Target, the bacterial mRNA interferase YafQ: MTSKKTAKDKRAVLPRSSDYTKEFLADWQRLSRSGRYDMGKLKQVMMLIIANDEPLGAEWVDHALSGNQWKNCRELHVGGNFLLIYRIEPLSKFEMVVFVRTGTHSELFK

Starting nanobody: DVQLQESGGGLVQAGGSLRLSCAASGSVSDFLEMGWWRQAPGKEREFVARIILGEVTQLADSVKGRFTISIDSAENTLALQMNRLKPEDTAVYYCFAIGSGSYWGQGTQVTVSS

Structure prediction before any mutation:
Amino acid sequence: MTSKKTAKDKRAVLPRSSDYTKEFLADWQRLSRSGRYDMGKLKQVMMLIIANDEPLGAEWVDHALSGNQWKNCRELHVGGNFLLIYRIEPLSKFEMVVFVRTGTHSELFK
Amino acid sequence: DVQLQESGGGLVQAGGSLRLSCAASGSVSDFLEMGWWRQAPGKEREFVARIILGEVTQLADSVKGRFTISIDSAENTLALQMNRLKPEDTAVYYCFAIGSGSYWGQGTQVTVSS
């Protein structure tokens, strides 16, 4: 029952600033125009990352990517073959999330 | 291309209120973010407020508690409600949006007299 006090201490963690690569903006426009992707769910997980109130749930399958191309990047599954790639950049008082790419595995890992 | 047009600027006495609006040529719900920056004479453009994914708001520390940012879906506009205005809020206010790229309006002048 002390969990509420502990959960309230998470409120000292600041929301992240956000930024977007030009590739992400192009991906976003392509997927939105397609109508084939759950953009609502993508927005949902992006809001969770920005809010930074708690760790992402296991359902997102969030994990680090390897390789110099993806240095400091993480990937998660919005659903099925629909992915989000982002990175967190630490700053002095807070963090910044950079949304790097979104789309299907084949689109992102050609 | 997205076109953004601000309105609602003007002259107001300190302590007063103004409501800025930004009309977009596309649906405001389709932008990753929309927001407001301002530029006072002789200073660099500074962040005021933004709404991210149509839901998450962030405000500059200097305007927290006084300004509110919102999307009006019925009017297809971004709004900035500015209360308890101070002379330091005097600036040109620019609407911005991020979608397939970054877009800026032409600006609207807000002047707060003491």
């Amino acid at each position: 029952m002390t969990s509420k006090k502990t959960a309230k201490d998470k409120r000292a963690v600041l929301p992240r600033s956000s930024d977007y690569t030009k590739e992400f903006l192009a991906d976003w426009q392509r997927l939105s125009r397609s109508g084939r992707y759950d953009m609502g769910k993508l927005k949902q997980v992006m809001m969770l990352i920005i809010a930074n109130d708690e760790p992402l749930g296991a359902e997102w399958v969030d994990h680090a990517l390897s390789g110099n191309q993806w240095k400091n990047c993480r990937e998660l599954h919005v659903g099925g073959n629909f992915l989000l790639i982002y990175r967190i950049e630490p700053l002095s008082k807070f963090e910044m999330v950079v949304f790097v790419r979104t789309g299907t595995h084949s689109e992102l890992f050609k | 291309d997205v076109q953004l047009q601000e309105s609602g600027g003007g002259l107001v006495q300190a302590g007063g209120s103004l409501r800025l609006s930004c009309a977009a040529s596309g649906s405001v719900s389709d932008f990753l973010e929309m927001g407001w920056w301002r530029q006072a004479p002789g200073k660099e453009r500074e962040f005021v407020a933004r709404i991210i994914l149509g839901e998450v708001t962030q405000l500059a520390d200097s305007v927290k508690g006084r300004f509110t940012i919102s999307i009006d879906s019925a009017e297809n506009t971004l709004a900035l409600q500015m209360n308890r205005l101070k002379p330091e809020d005097t600036a040109v206010y620019y609407c911005f949006a991020i979608g397939s790229g970054s877009y800026w309006g032409q600006g609207t002048q807000v002047t707060v007299s003491s």

The site spanned YafQ's helical residues F24, L25, W28, Q29, S32, R33, K43, M46, M47 and I50, strand residues S18 to Y20, and loop residue R16. Numbering is sequential along each chain, with no antibody scheme. All structures and binding effects here were computed, and none was measured. Each step made substitutions in the working design, the best nanobody so far, and was compared with it.

## Step 1: CDR2 and CDR3

V56→I + S102→R ranked far lower. Binder V56 had rested against target M47, while S102 had no consistent partner. The variant could not be placed reliably, so contacts did not explain the drop.

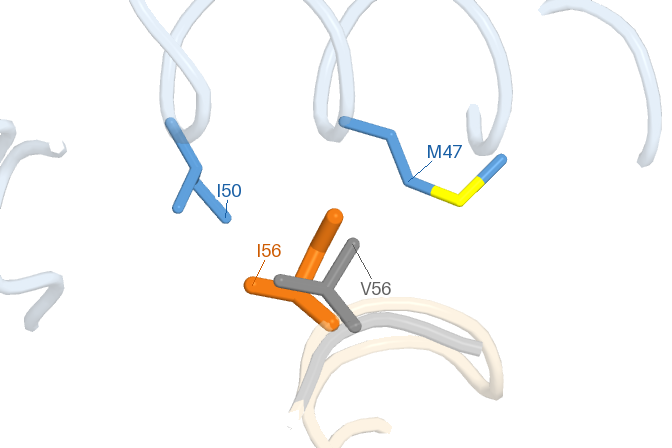
V56→I near target M47 and I50, overlaid on the earlier pose, with the old side chain gray, the new one orange and target residues blue. Throughout, dashed lines are the polar contacts of just the one model drawn; the discussion ignores those that don't recur across predictions.

## Step 2: Position 56

V56→W weakened the modelled interaction. The binding position became uncertain, perhaps because an indole was too bulky for the spot valine had filled beside target M47.

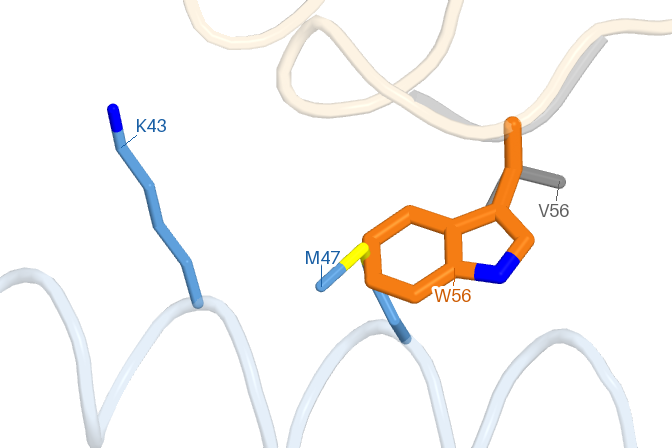
V56→W near target K43 and M47, overlaid on the earlier pose.

## Step 3: CDR1 and CDR3

D30→A + S100→N came out behind in the prediction. Binder D30 had only grazed target W28, and S100 had brushed L25 and Q29. No dependable model emerged to show which substitution mattered.

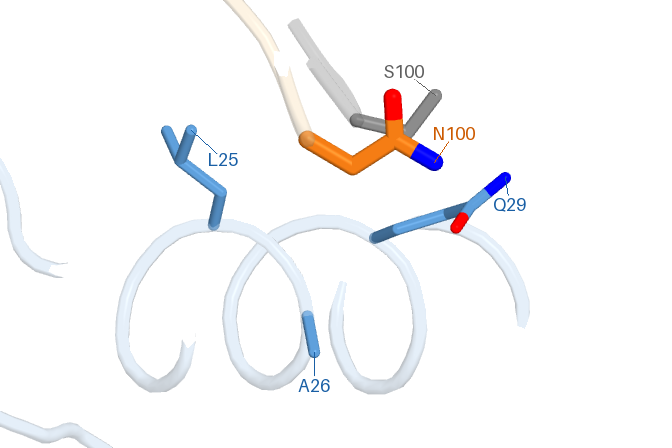
S100→N near target L25, A26 and Q29, overlaid on the earlier pose.

## Step 4: Positions 52 and 53

I52→L + L53→N was predicted to destabilize the complex. Binder L53 had lain against target W28, K43, M46 and M47, but asparagine kept only K43. Position 52 traded I50 for a faint touch on S18. New backbone hydrogen bonds from binder F31, G99 and S100 apparently could not repay the lost hydrophobic contact.

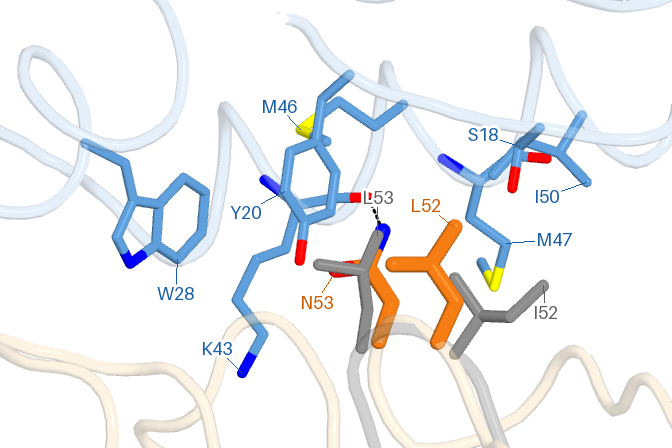
I52→L + L53→N among target S18, W28, K43, M46, M47 and I50.

## Step 5: Positions 53 and 99

L53→H + G99→L was far inferior by the score, with no trustworthy complex. A polar ring may have suited L53's largely hydrophobic surroundings poorly, but G99, which had skimmed target L25, changed too.

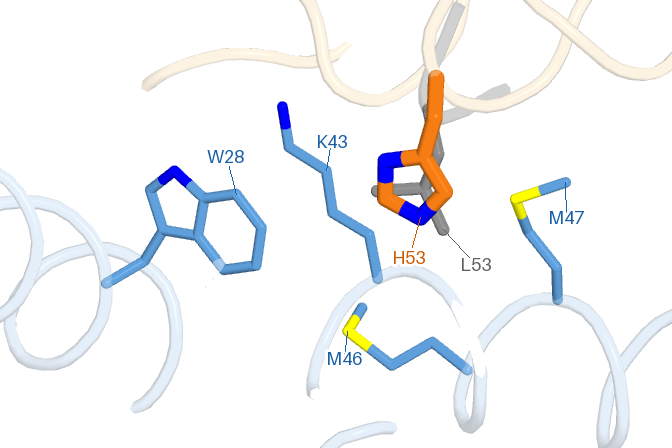
L53→H beside target W28, K43, M46 and M47.

## Step 6: Positions 30 and 32

D30→N + L32→P ranked much lower. Binder L32 had nestled against the target aromatics Y20, F24 and W28, and D30 at the edge of W28. The variant's placement was unresolved. Proline is shorter than leucine and constrains the backbone, which could have disturbed CDR1.

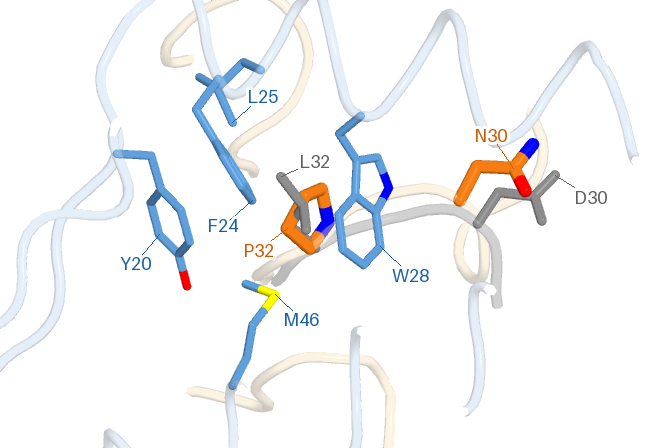
D30→N + L32→P with target Y20, F24 and W28.

## Step 7: Positions 32 and 55

L32→P + E55→G made the modelled interaction much weaker, again leaving the binding position unclear. Glycine removed a side chain that had leaned on target M47. The shared proline was a likely culprit, though it was never tried alone.

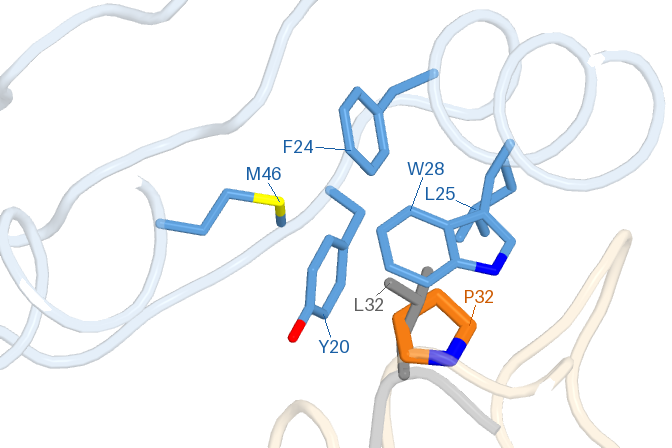
L32→P beside target Y20, F24 and W28.

## Step 8: Positions 50 and 99

R50→K + G99→Y came out far ahead in the prediction and became the working design. Where glycine had skimmed target L25, tyrosine lay against W28 and Q29, and binder D30 gained a backbone hydrogen bond to W28. Lysine gave up arginine's hydrogen bond to target S18. A broad ring covering the helix surface was a plausible source of the gain, but the substitutions were not separated.

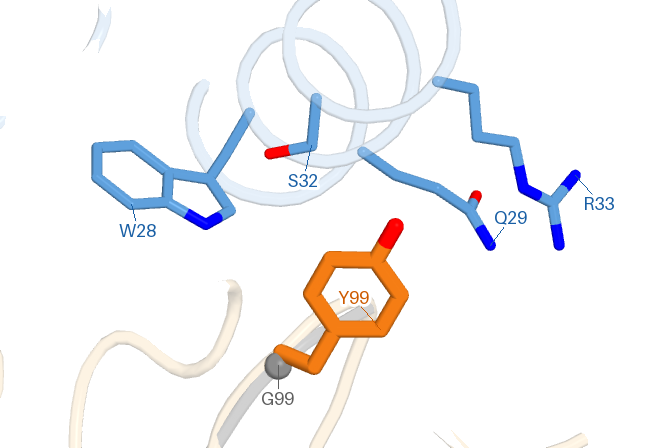
G99→Y with target W28, Q29, S32 and R33.

## Step 9: Position 100

S100→F was predicted to destabilize the complex greatly. Serine had sat against target Q29, whereas the variant could not be positioned with confidence. There may have been too little room for a second ring next to binder Y99.

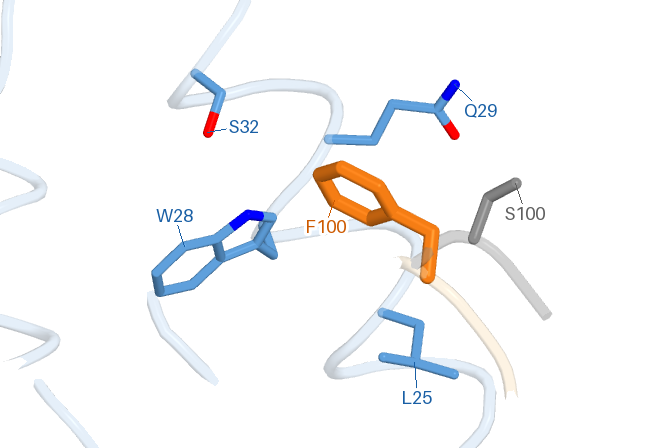
S100→F near target L25, W28 and Q29.

## Step 10: Positions 33 and 56

E33→Y + V56→Y fell far behind in the prediction and gave no credible arrangement. Binder E33 had contacted target Y20 and hydrogen-bonded to both it and S18, a role tyrosine might not reproduce. The other tyrosine brought a large ring to the M47 contact, as in step 2.

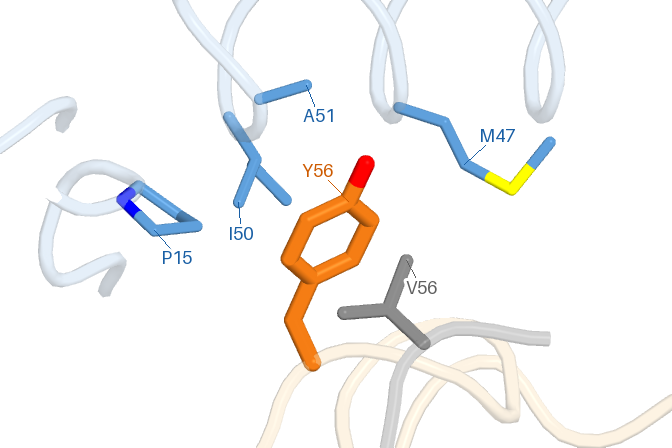
V56→Y near target P15, M47, I50 and A51.

## Step 11: Positions 53 and 101

L53→A + G101→T ranked far lower. Alanine retained target K43 but lost W28, M46 and M47, probably leaving that hydrophobic patch underfilled despite a new contact between binder I52 and target I50. Threonine, like glycine, only brushed target L25.

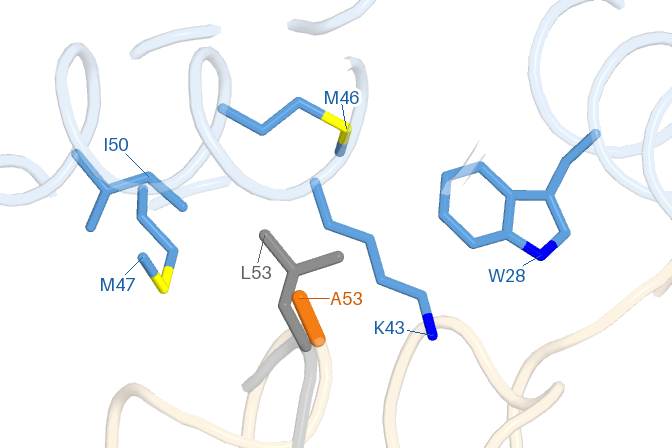
L53→A among target W28, K43, M46 and M47.

## Step 12: Position 102

S102→R strengthened the modelled interaction and was carried forward. Serine had lacked a regular partner, but the long, positive arginine formed a salt bridge with target D19 and a hydrogen bond to the Y20 backbone. It had also been part of the unfavorable pair in step 1, so its effect seemed to depend on the surrounding sequence.

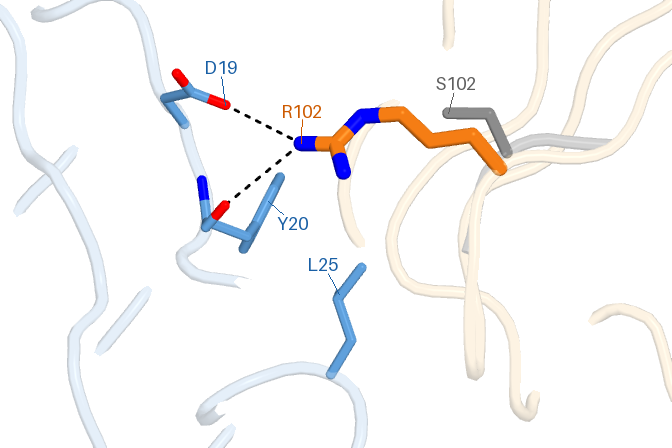
S102→R with target D19, Y20 and L25.

## Step 13: Positions 53 and 101

L53→I + G101→N was inferior by the score. Isoleucine kept target K43, M46 and M47 but missed W28, suggesting that leucine's shape mattered as well as its hydrophobicity. Position 101 still made only marginal contact with target L25.

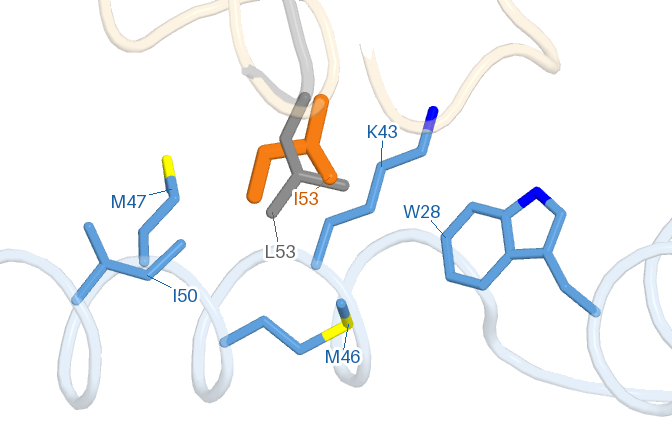
L53→I among target W28, K43, M46 and M47.

## Step 14: Positions 52 and 98

I52→N + I98→L left the modelled interaction far weaker. Leucine preserved position 98's contacts with target Y20 and L25, while asparagine lost I52's light touches on S18, Y20 and I50. Binder E33 also lost its hydrogen bonds to S18 and Y20 and its packing against Y20, so the cost may have been largely indirect.

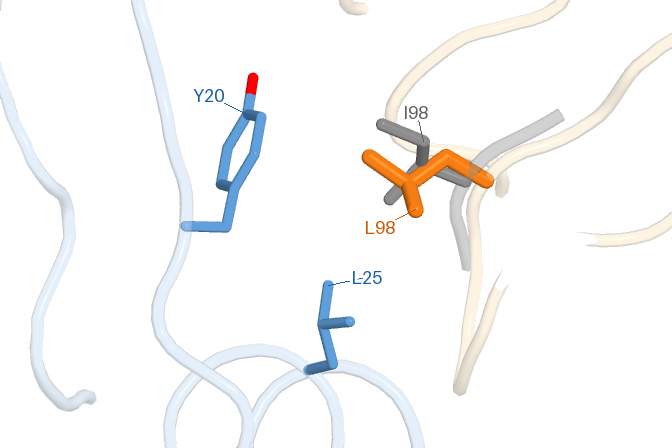
I98→L beside target Y20 and L25.

## Step 15: Position 50

K50→S ranked lower. Lysine had hardly reached target S18, yet with serine, binder E33 lost its hydrogen bond to S18 and its packing against Y20. A long, positive side chain here may have helped orient the glutamate.

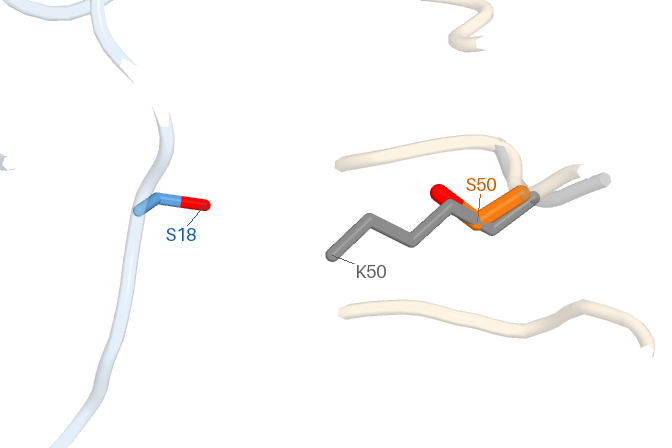
K50→S near target S18.

## Step 16: Positions 28 and 56

V28→I + V56→I was predicted to stabilize the complex, and both joined the working design. Binder V56 by now only grazed target M47, whereas isoleucine pressed against M47 and I50. One extra carbon plausibly filled the gap without the bulk of a ring. Binder position 28 had no lasting target contact either way, though an indirect contribution remained possible. Both substitutions from step 1 were now present, in a different background.

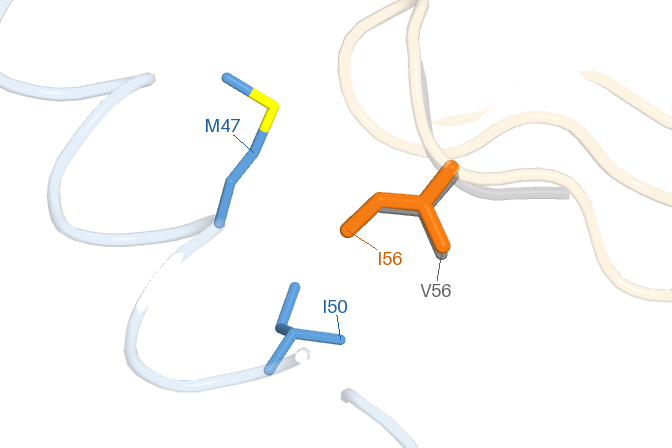
V56→I beside target M47 and I50.

## Step 17: Positions 32 and 100

L32→F + S100→F was far inferior by the score. Binder F32 added target L25 to leucine's aromatic partners, and F100 added W28 to Q29. Binder I52 gained contact with I50, and L53 and Q58 gained hydrogen bonds involving backbone, to K43 and R16 respectively. However, the backbone hydrogen bonds from binder S29 to K43 and D30 to W28 disappeared, as did L53's contact with W28. The added bulk may have displaced CDR1.

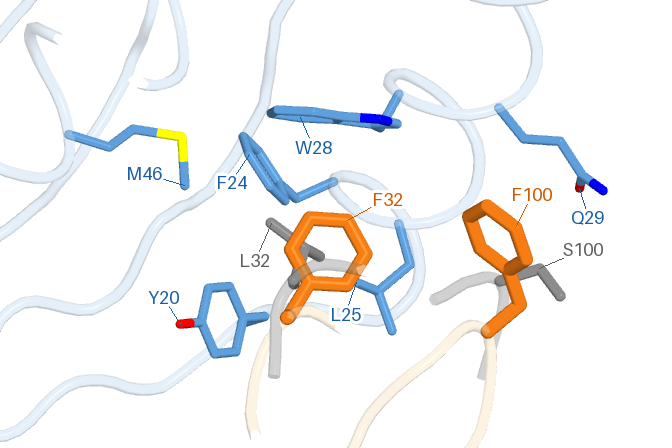
L32→F + S100→F with target Y20, F24, L25, W28 and Q29.

## Step 18: Positions 32 and 99

L32→F + Y99→R came out well behind in the prediction, by a large margin. Binder F32 additionally reached target L25 and M46, while arginine surrendered tyrosine's hold on W28 and Q29 and merely skimmed L25. The gains and losses elsewhere matched step 17, pointing to the shared phenylalanine as the likely cause of that rearrangement.

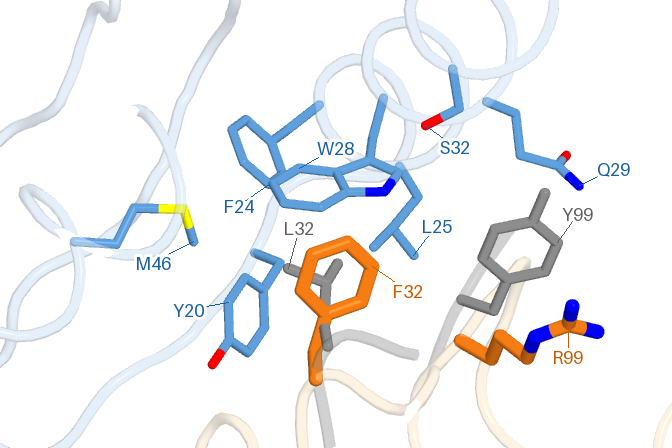
L32→F + Y99→R with target Y20, F24, L25, W28, Q29 and M46.

## Final design

The best design came from step 16 and carried V28→I + R50→K + V56→I + G99→Y + S102→R. It ranked far above the start, with a confidently predicted interface.

Final sequence: DVQLQESGGGLVQAGGSLRLSCAASGSISDFLEMGWWRQAPGKEREFVAKIILGEITQLADSVKGRFTISIDSAENTLALQMNRLKPEDTAVYYCFAIYSGRYWGQGTQVTVSS

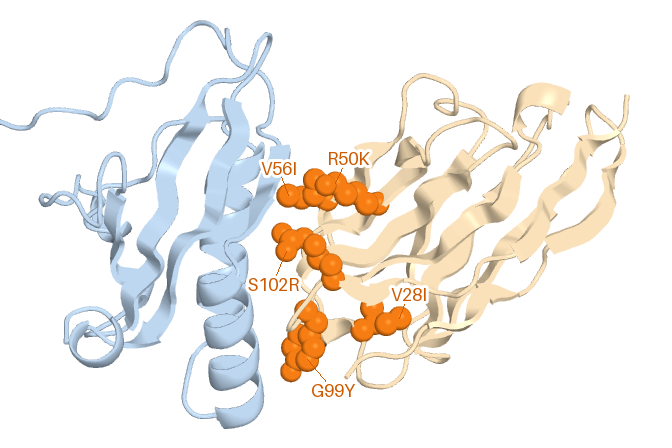
The final complex, with YafQ pale blue, the nanobody pale orange and side chains differing from the start as orange spheres.

## What YafQ wants from a binder

The predictions favored a closely fitted hydrophobic core, with binder L32 against target Y20, F24 and W28, and L53 across W28, K43, M46 and M47. Medium aliphatic side chains extended it, I56 on M47 and I50, and I98 on Y20 and L25. An aromatic Y99 covered W28 and Q29, beside a small S100.

Around this core, the favored design had binder E33 hydrogen-bonded to target S18 and Y20, apparently supported by a long, positive residue at 50. R102 paired with target D19, and the backbones of binder S29 and D30 bonded to K43 and W28.

The predictions disfavored large rings at binder positions 56 and 100 and shortening K50 to serine. Variants with proline or phenylalanine at 32, or any tested replacement for L53, also ranked lower, although each carried a second substitution. Extra contacts were not enough when they came with the loss of CDR1's backbone hydrogen bonds.